Researcher: The target is the translation repressor RelE from Pseudomonadota: MWRVVFDKKAEKQFNGLDAQVKKRIAKFIDERLIPSSDPRDLGKPLVGKSFGNHIRFRIGDYRLICDIQDQEITILVLRIGHRREIYRG

The starting nanobody is: QLQLQESGPGLVKPSETLSLTCTVSGGSSIKDFFLWGWIRQPPGKGLEWIGHIRHLGVTDYEPSLENRVTISVDTSKNQFSLKLSSVTAADTAVYYCARILGGRRVDHRGQGTLVTVSS

Co-folded model of the target and the binder:
């Protein structure tokens, strides 16, 4: 079972979302990420030096960009945003 | 090795406020994206969900209690708390703090602490 932790930027992004979007994202984390055996199966890797081995998850029009820390059994949420905006920083 | 430990007075006078604290230890943080909540068991009755809170998100309370209940988080102490105001004998119960998963499944809970409301 995975711990999910938000970094400070991701916390601000989450808090700025509409309540229904927050609820959908929380449901995905609670029902899909936390109980998964390998959360990578639920998303796609991002490639590039800025992203390392980060994983992207899709929830409707929104995206989560996470760092999967296997030794700590931890999913660190780095970015949350609308699909049209998430890659511009 | 998550550990949850309830603390607070075991005896509360009627009309006063019941106040309990849950200390989270064993390598877990209250900032983890879980629900942190309180449940209770009155004598001879089943378990009753009181409410829960998440570091990110909304606090949710049992509707019949919501006007008397406050659940709070103190991230610096890795603790969360329960305040239940205007208590009566009906509030006598064993109180448990808990880590709750989606769908209100209790994943882990403390050993419980008896709170008696009595003059």

Modeller: Every structure and binding outcome here is predicted, and nothing is measured.

Researcher: Numbering sequentially along each chain, what happens with tyrosine in place of the binder's Phe33 and glycine in place of its Asp107?

Modeller: Computed binding goes down sharply, so the starting sequence remains the working design. Phe33, in CDR1, makes a backbone hydrogen bond with target Val4 and nestles among RelE's Val4, Phe6, Phe14, Ala26 and Ile29. Asp107, in CDR3, rests on target Met1. The variant has no reliable pose. A hydroxyl may suit that oily pocket poorly, though glycine could also loosen CDR3.

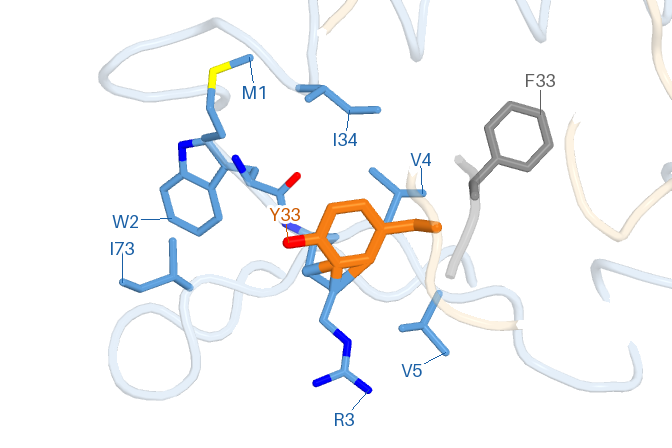
Tyrosine (orange) in place of Phe33 (gray), with target residues including Trp2, Val4 and Ile34 in blue. Only one of the repeated predictions is pictured each time, with dashes for its possible hydrogen bonds; the text counts only contacts that most of the models share.

Researcher: What about proline in place of Phe34 and asparagine in place of Asp107?

Modeller: The calculation strongly disfavors the pair. Phe34 lies against target Arg3 and Ile34, and Asp107 against target Met1, but no convincing complex forms after the swaps. Proline removes an aromatic surface and constrains the backbone, which may distort CDR1.

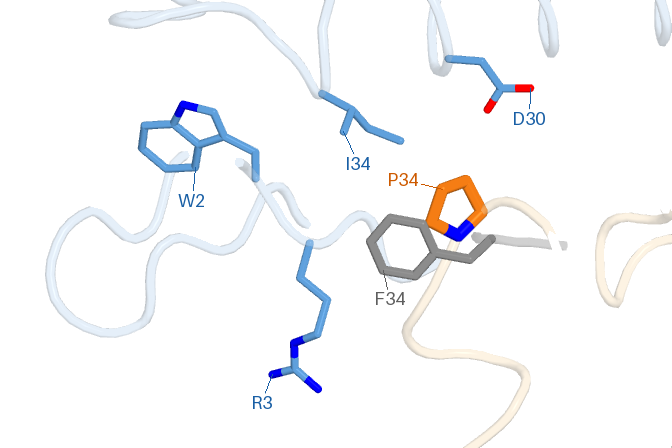
Proline in place of Phe34, with target Arg3 and Ile34.

Researcher: And asparagine in place of both Arg54 and His55, in CDR2?

Modeller: That comes out far behind. Arg54 forms a salt bridge with target Asp30, and His55 a hydrogen bond with target Glu11. Asparagines may be too short to reach these acids, although the variant's placement is too uncertain to tell.

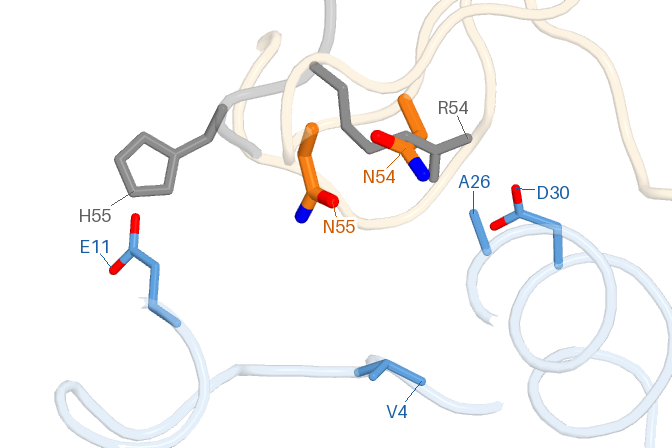
Asparagine in place of Arg54 and His55, with target Glu11 and Asp30.

Researcher: Glutamate in place of Asp32, with arginine in place of Gly102?

Modeller: This variant underperforms in silico. Glutamate keeps aspartate's packing and salt bridge with target Arg3. In CDR3, Gly102 only grazes target Asp30, whereas arginine lies against target Glu31. These contacts don't explain the decline.

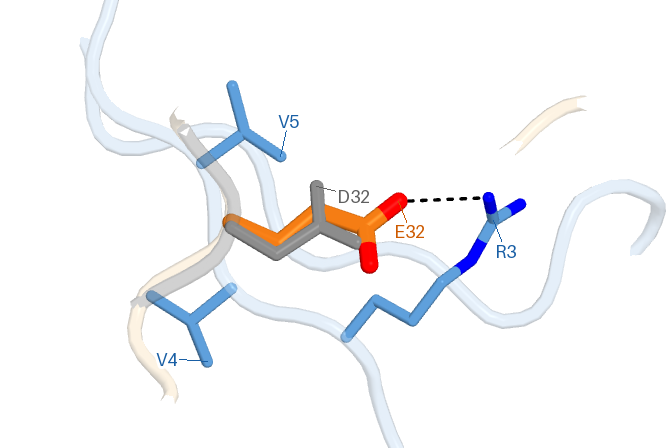
Glutamate in place of Asp32, with target Arg3, Val4 and Val5.

Researcher: How about isoleucine in place of Phe33 and lysine in place of Arg54?

Modeller: Computed binding drops steeply, leaving no dependable pose. Isoleucine is hydrophobic but lacks the flat ring that occupies RelE's pocket. Lysine keeps the charge facing target Asp30 but changes the hydrogen-bond geometry. Either difference could matter.

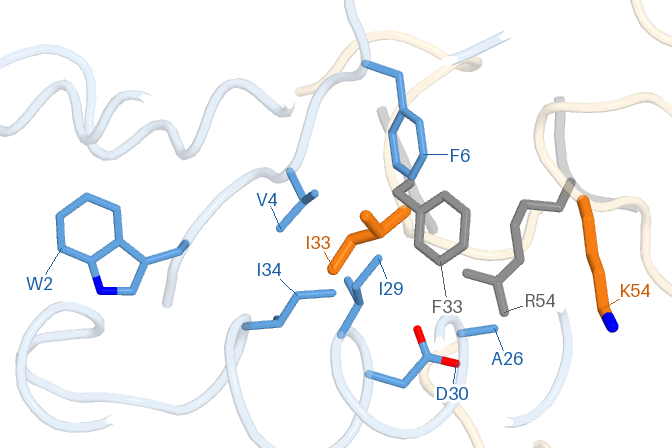
Isoleucine in place of Phe33 and lysine in place of Arg54, overlaid on the earlier pose with target Phe6, Ile29 and Asp30.

Researcher: Methionine in place of Arg54, and isoleucine in place of Leu56?

Modeller: The pair is heavily disfavored, and its contacts are uncertain. Methionine cannot form the salt bridge to target Asp30. Leu56 sits against target Phe6, Glu11 and Phe14, where isoleucine might fit differently, but its effect isn't isolated.

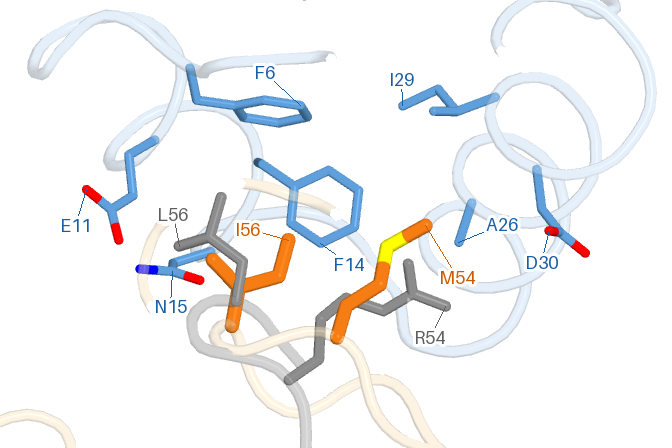
Methionine in place of Arg54 and isoleucine in place of Leu56, with target Phe6, Phe14 and Asp30.

Researcher: What does asparagine in place of Leu56 do, alongside serine in place of Arg99?

Modeller: The variant falls far behind, with no settled docking. Arg99 in CDR3 only brushes target Met1, so the likelier cause is a polar amide where leucine met RelE's aromatic rings.

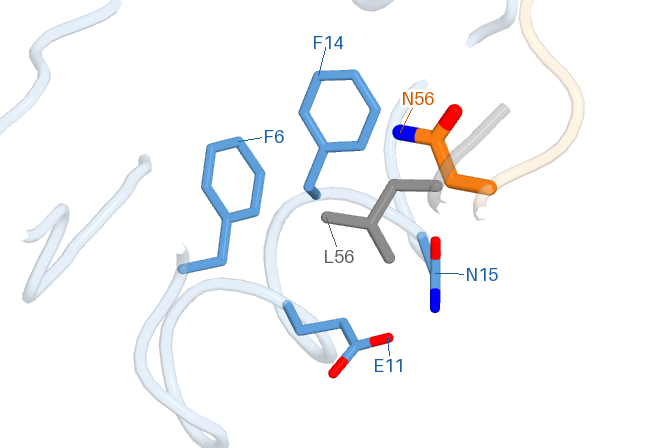
Asparagine in place of Leu56, with target Phe6, Glu11 and Phe14.

Researcher: Isoleucine in place of Phe33, now with arginine in place of Gly102?

Modeller: It underperforms badly in silico and cannot be placed reliably. The pocket loses its ring, while a tiny residue near target Asp30 becomes bulky and charged. The two effects can't be separated.

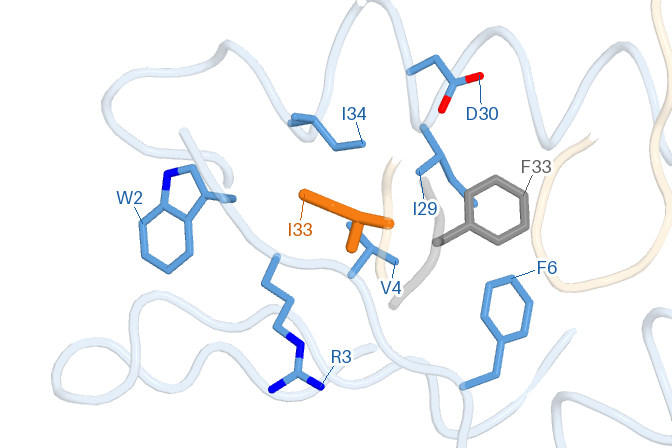
Isoleucine in place of Phe33, with target Val4, Phe6 and Ile29.

Researcher: Aspartate in place of Phe34, and isoleucine in place of Arg99?

Modeller: Computed binding goes far down, without a trustworthy pose. Aspartate might attract target Arg3, but it probably cannot replace the ring's packing against target Ile34. Arg99, despite its faint contact with RelE, could also help shape CDR3.

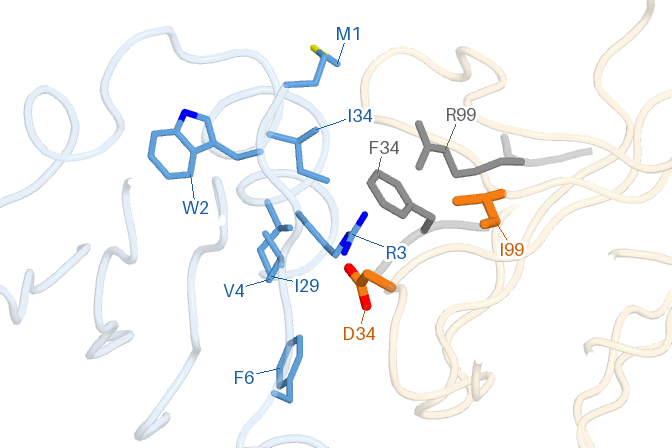
Aspartate in place of Phe34 and isoleucine in place of Arg99, with target Met1, Arg3 and Ile34.

Researcher: Glutamate in place of Asp32, and valine in place of Leu56?

Modeller: This comes out ahead in the prediction and becomes the working design. Glutamate retains the salt bridge to target Arg3, and valine, like leucine, meets target Phe6, Glu11 and Phe14. Both preserve the local chemistry, but the unchanged contacts don't explain the gain or assign it to either swap.

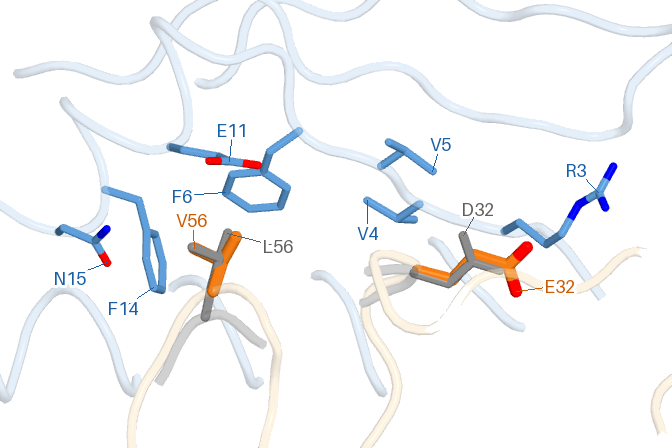
Glutamate in place of Asp32 and valine in place of Leu56, with target Arg3, Phe6 and Phe14.

Researcher: From there, isoleucine in place of Lys31 and glutamate in place of Gly57?

Modeller: The calculation strongly disfavors them. Lys31 skims target Val4, while isoleucine settles against target Val5. Gly57 lightly touches target Phe14 and Asn15, while glutamate finds no steady partner. Perhaps CDR2 needs glycine's flexibility; the added packing is no guarantee of improvement.

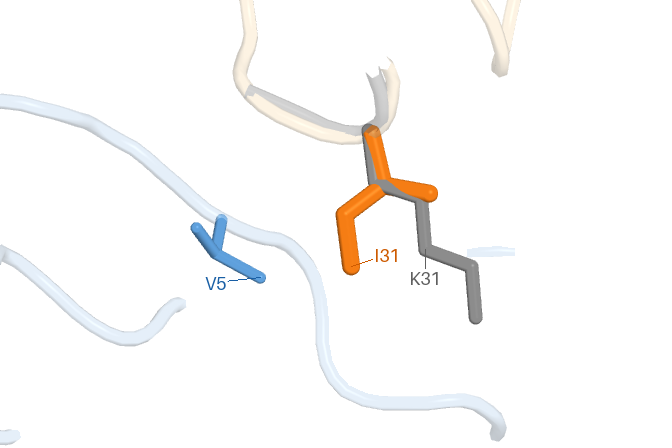
Isoleucine in place of Lys31, with target Val5.

Researcher: Isoleucine in place of Gly57, with glutamine in place of Leu101?

Modeller: That lands far behind, with no clear binding arrangement. A branched side chain could strain CDR2 at the former glycine, and glutamine puts a polar group where leucine made a hydrophobic contact with target Met1.

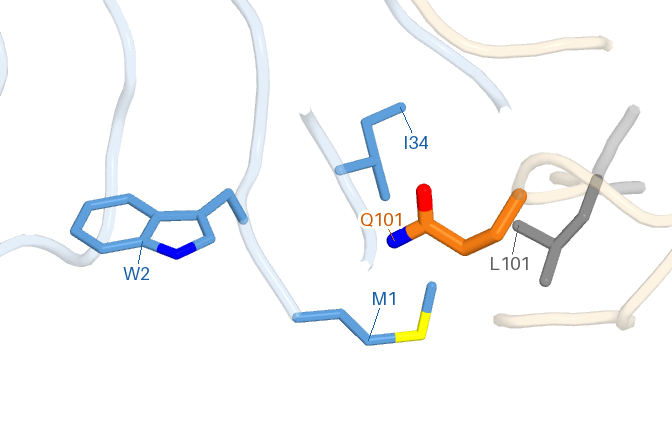
Glutamine in place of Leu101, with target Met1, Trp2 and Ile34.

Researcher: What about tyrosine in place of Lys31 and valine in place of Phe34?

Modeller: Computed binding falls sharply, and the pose is unresolved. In the working design, Phe34 spans target Met1, Arg3 and Ile34, and valine may be too small to do so. Lys31 hardly contacts RelE, though a bulky ring there could also interfere.

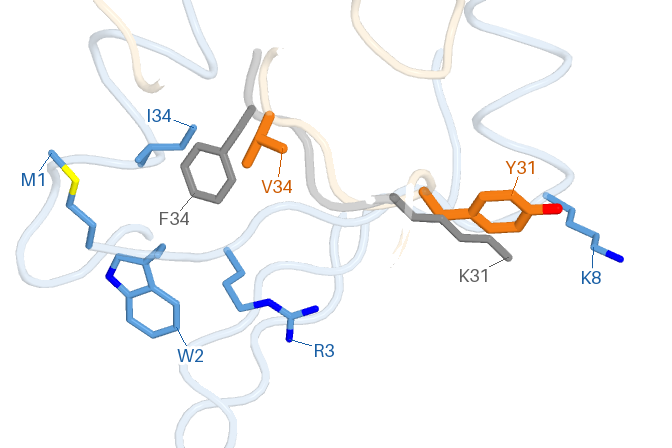
Tyrosine in place of Lys31 and valine in place of Phe34, with target Met1, Arg3 and Ile34.

Researcher: Arginine in place of Glu32, and asparagine in place of Phe33?

Modeller: The variant underperforms by a wide margin, yielding no credible complex. Arginine would face target Arg3 with a like charge instead of a salt bridge, and asparagine offers the hydrophobic pocket a small polar group. Both plausibly hurt.

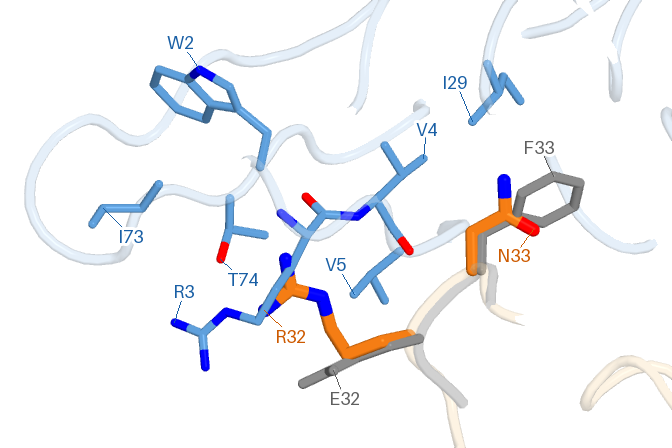
Arginine in place of Glu32 and asparagine in place of Phe33, overlaid on the earlier pose with target Arg3, Val4 and Ile29.

Researcher: Glutamine in place of Leu35, and leucine in place of Val56?

Modeller: Computed binding goes up, and both swaps enter the working design. Leu35 has no steady contact, whereas glutamine lies against target Asp30 and hydrogen-bonds to it, an amide being a natural donor for a carboxylate. The restored Leu56 has the same partners as valine. Elsewhere, Arg54 gains contact with target Ala26, Val58 meets target Phe14, and Asp60 forms a salt bridge with target Lys23. The new hydrogen bond may contribute, but neither swap is tested alone.

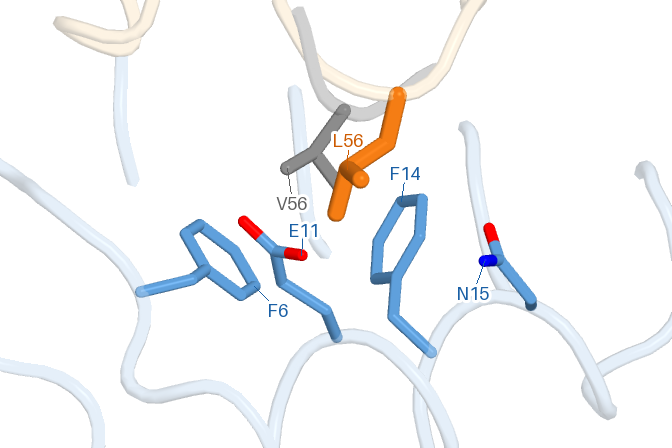
Leucine in place of Val56, with target Phe6, Glu11 and Phe14.

Researcher: Tyrosine in place of Leu56, with histidine in place of Gly102?

Modeller: This is strongly disfavored, and no pose is dependable. Tyrosine may be too large for the spot beside target Phe6 and Phe14 that accepts leucine or valine. Histidine also adds bulk where glycine grazed target Asp30.

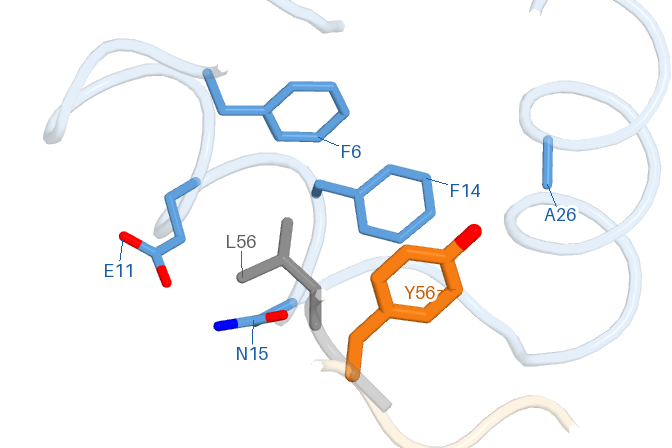
Tyrosine in place of Leu56, with target Phe6, Glu11 and Phe14.

Researcher: Valine in place of Phe33, and glutamine in place of Val58?

Modeller: The prediction puts it far behind, with uncertain docking. Valine would fill less of the pocket than Phe33, and glutamine brings polarity where Val58 meets target Phe14. Hydrophobic packing may suffer at both sites.

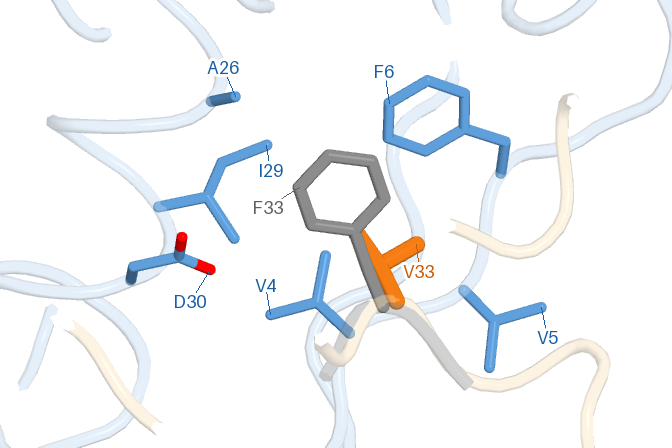
Valine in place of Phe33, with target Val4, Phe6, Ala26 and Ile29.

Researcher: Isoleucine in place of Phe33, with aspartate in place of Leu56?

Modeller: Computed binding plunges, and the variant has no reliable placement. Both original side chains touch target Phe6, so losing the ring while introducing a charge probably disrupts one shared hydrophobic cluster.

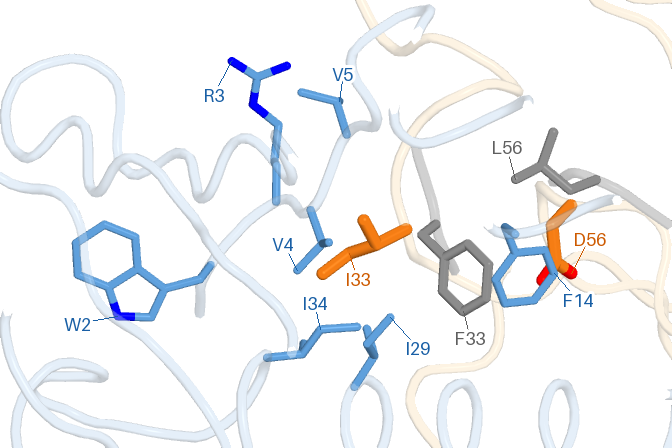
Isoleucine in place of Phe33 and aspartate in place of Leu56, overlaid on the earlier pose with target Val4, Phe14 and Ile29.

Researcher: And tyrosine in place of both Arg54 and His55?

Modeller: That outperforms the working design in silico and replaces it. Tyr54 keeps arginine's packing against target Ala26 and Asp30, trading the salt bridge for a hydrogen bond. Tyr55 preserves the hydrogen bond to target Glu11 and adds packing against it. Lys31 gains a salt bridge with that same glutamate and Val58 reaches target Lys22, while Asp60 loses its bridge to target Lys23. Tyrosine's reach, hydroxyl and broad ring may suit these acidic sites, though the credit belongs to the pair.

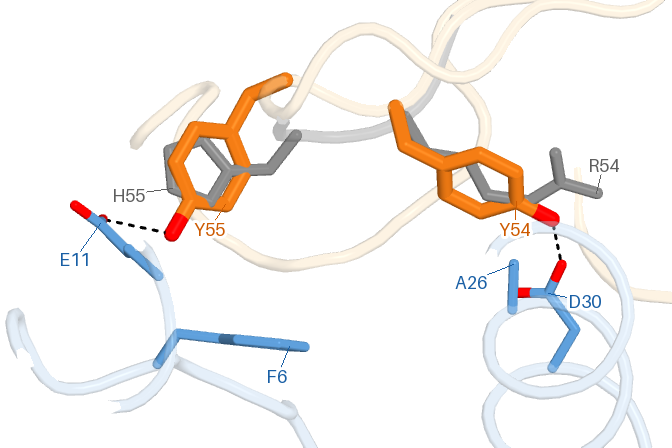
Tyrosine in place of Arg54 and His55, with target Glu11, Ala26 and Asp30.

Researcher: Which design is best overall?

Modeller: The one carrying Glu32, Gln35, Tyr54 and Tyr55, which comes out far ahead of the start and has a confidently predicted interface: QLQLQESGPGLVKPSETLSLTCTVSGGSSIKEFFQWGWIRQPPGKGLEWIGHIYYLGVTDYEPSLENRVTISVDTSKNQFSLKLSSVTAADTAVYYCARILGGRRVDHRGQGTLVTVSS

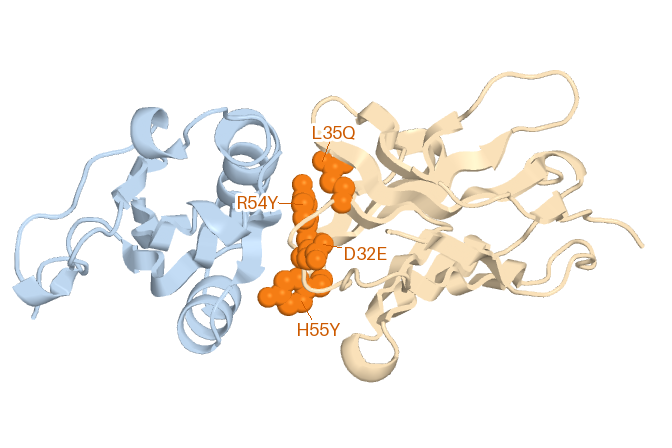
The whole final complex, with RelE pale blue, the nanobody pale orange and side chains that differ from the start as orange spheres.

Researcher: So what does RelE want from a binder?

Modeller: The predictions favor a hydrophobic center built from CDR1 and CDR2. Phe33 fills the pocket and pairs its backbone with target Val4, Phe34 covers target Met1, Arg3 and Ile34, and leucine or valine at binder position 56 meets target Phe6 and Phe14. The binder's Val58 and Leu101 extend the packing.

Around that center, they favor an acid at position 32 for target Arg3, hydrogen-bond donors at 35 and 54 for target Asp30, and Tyr55 and Lys31 for target Glu11. Position 54 needs no positive charge when both tyrosines are present.

They argue against replacing either binder phenylalanine, putting polar or bulky residues at 56, or enlarging Gly57 or Gly102. Because every variant pairs two swaps, these cautions are inferred from recurring patterns.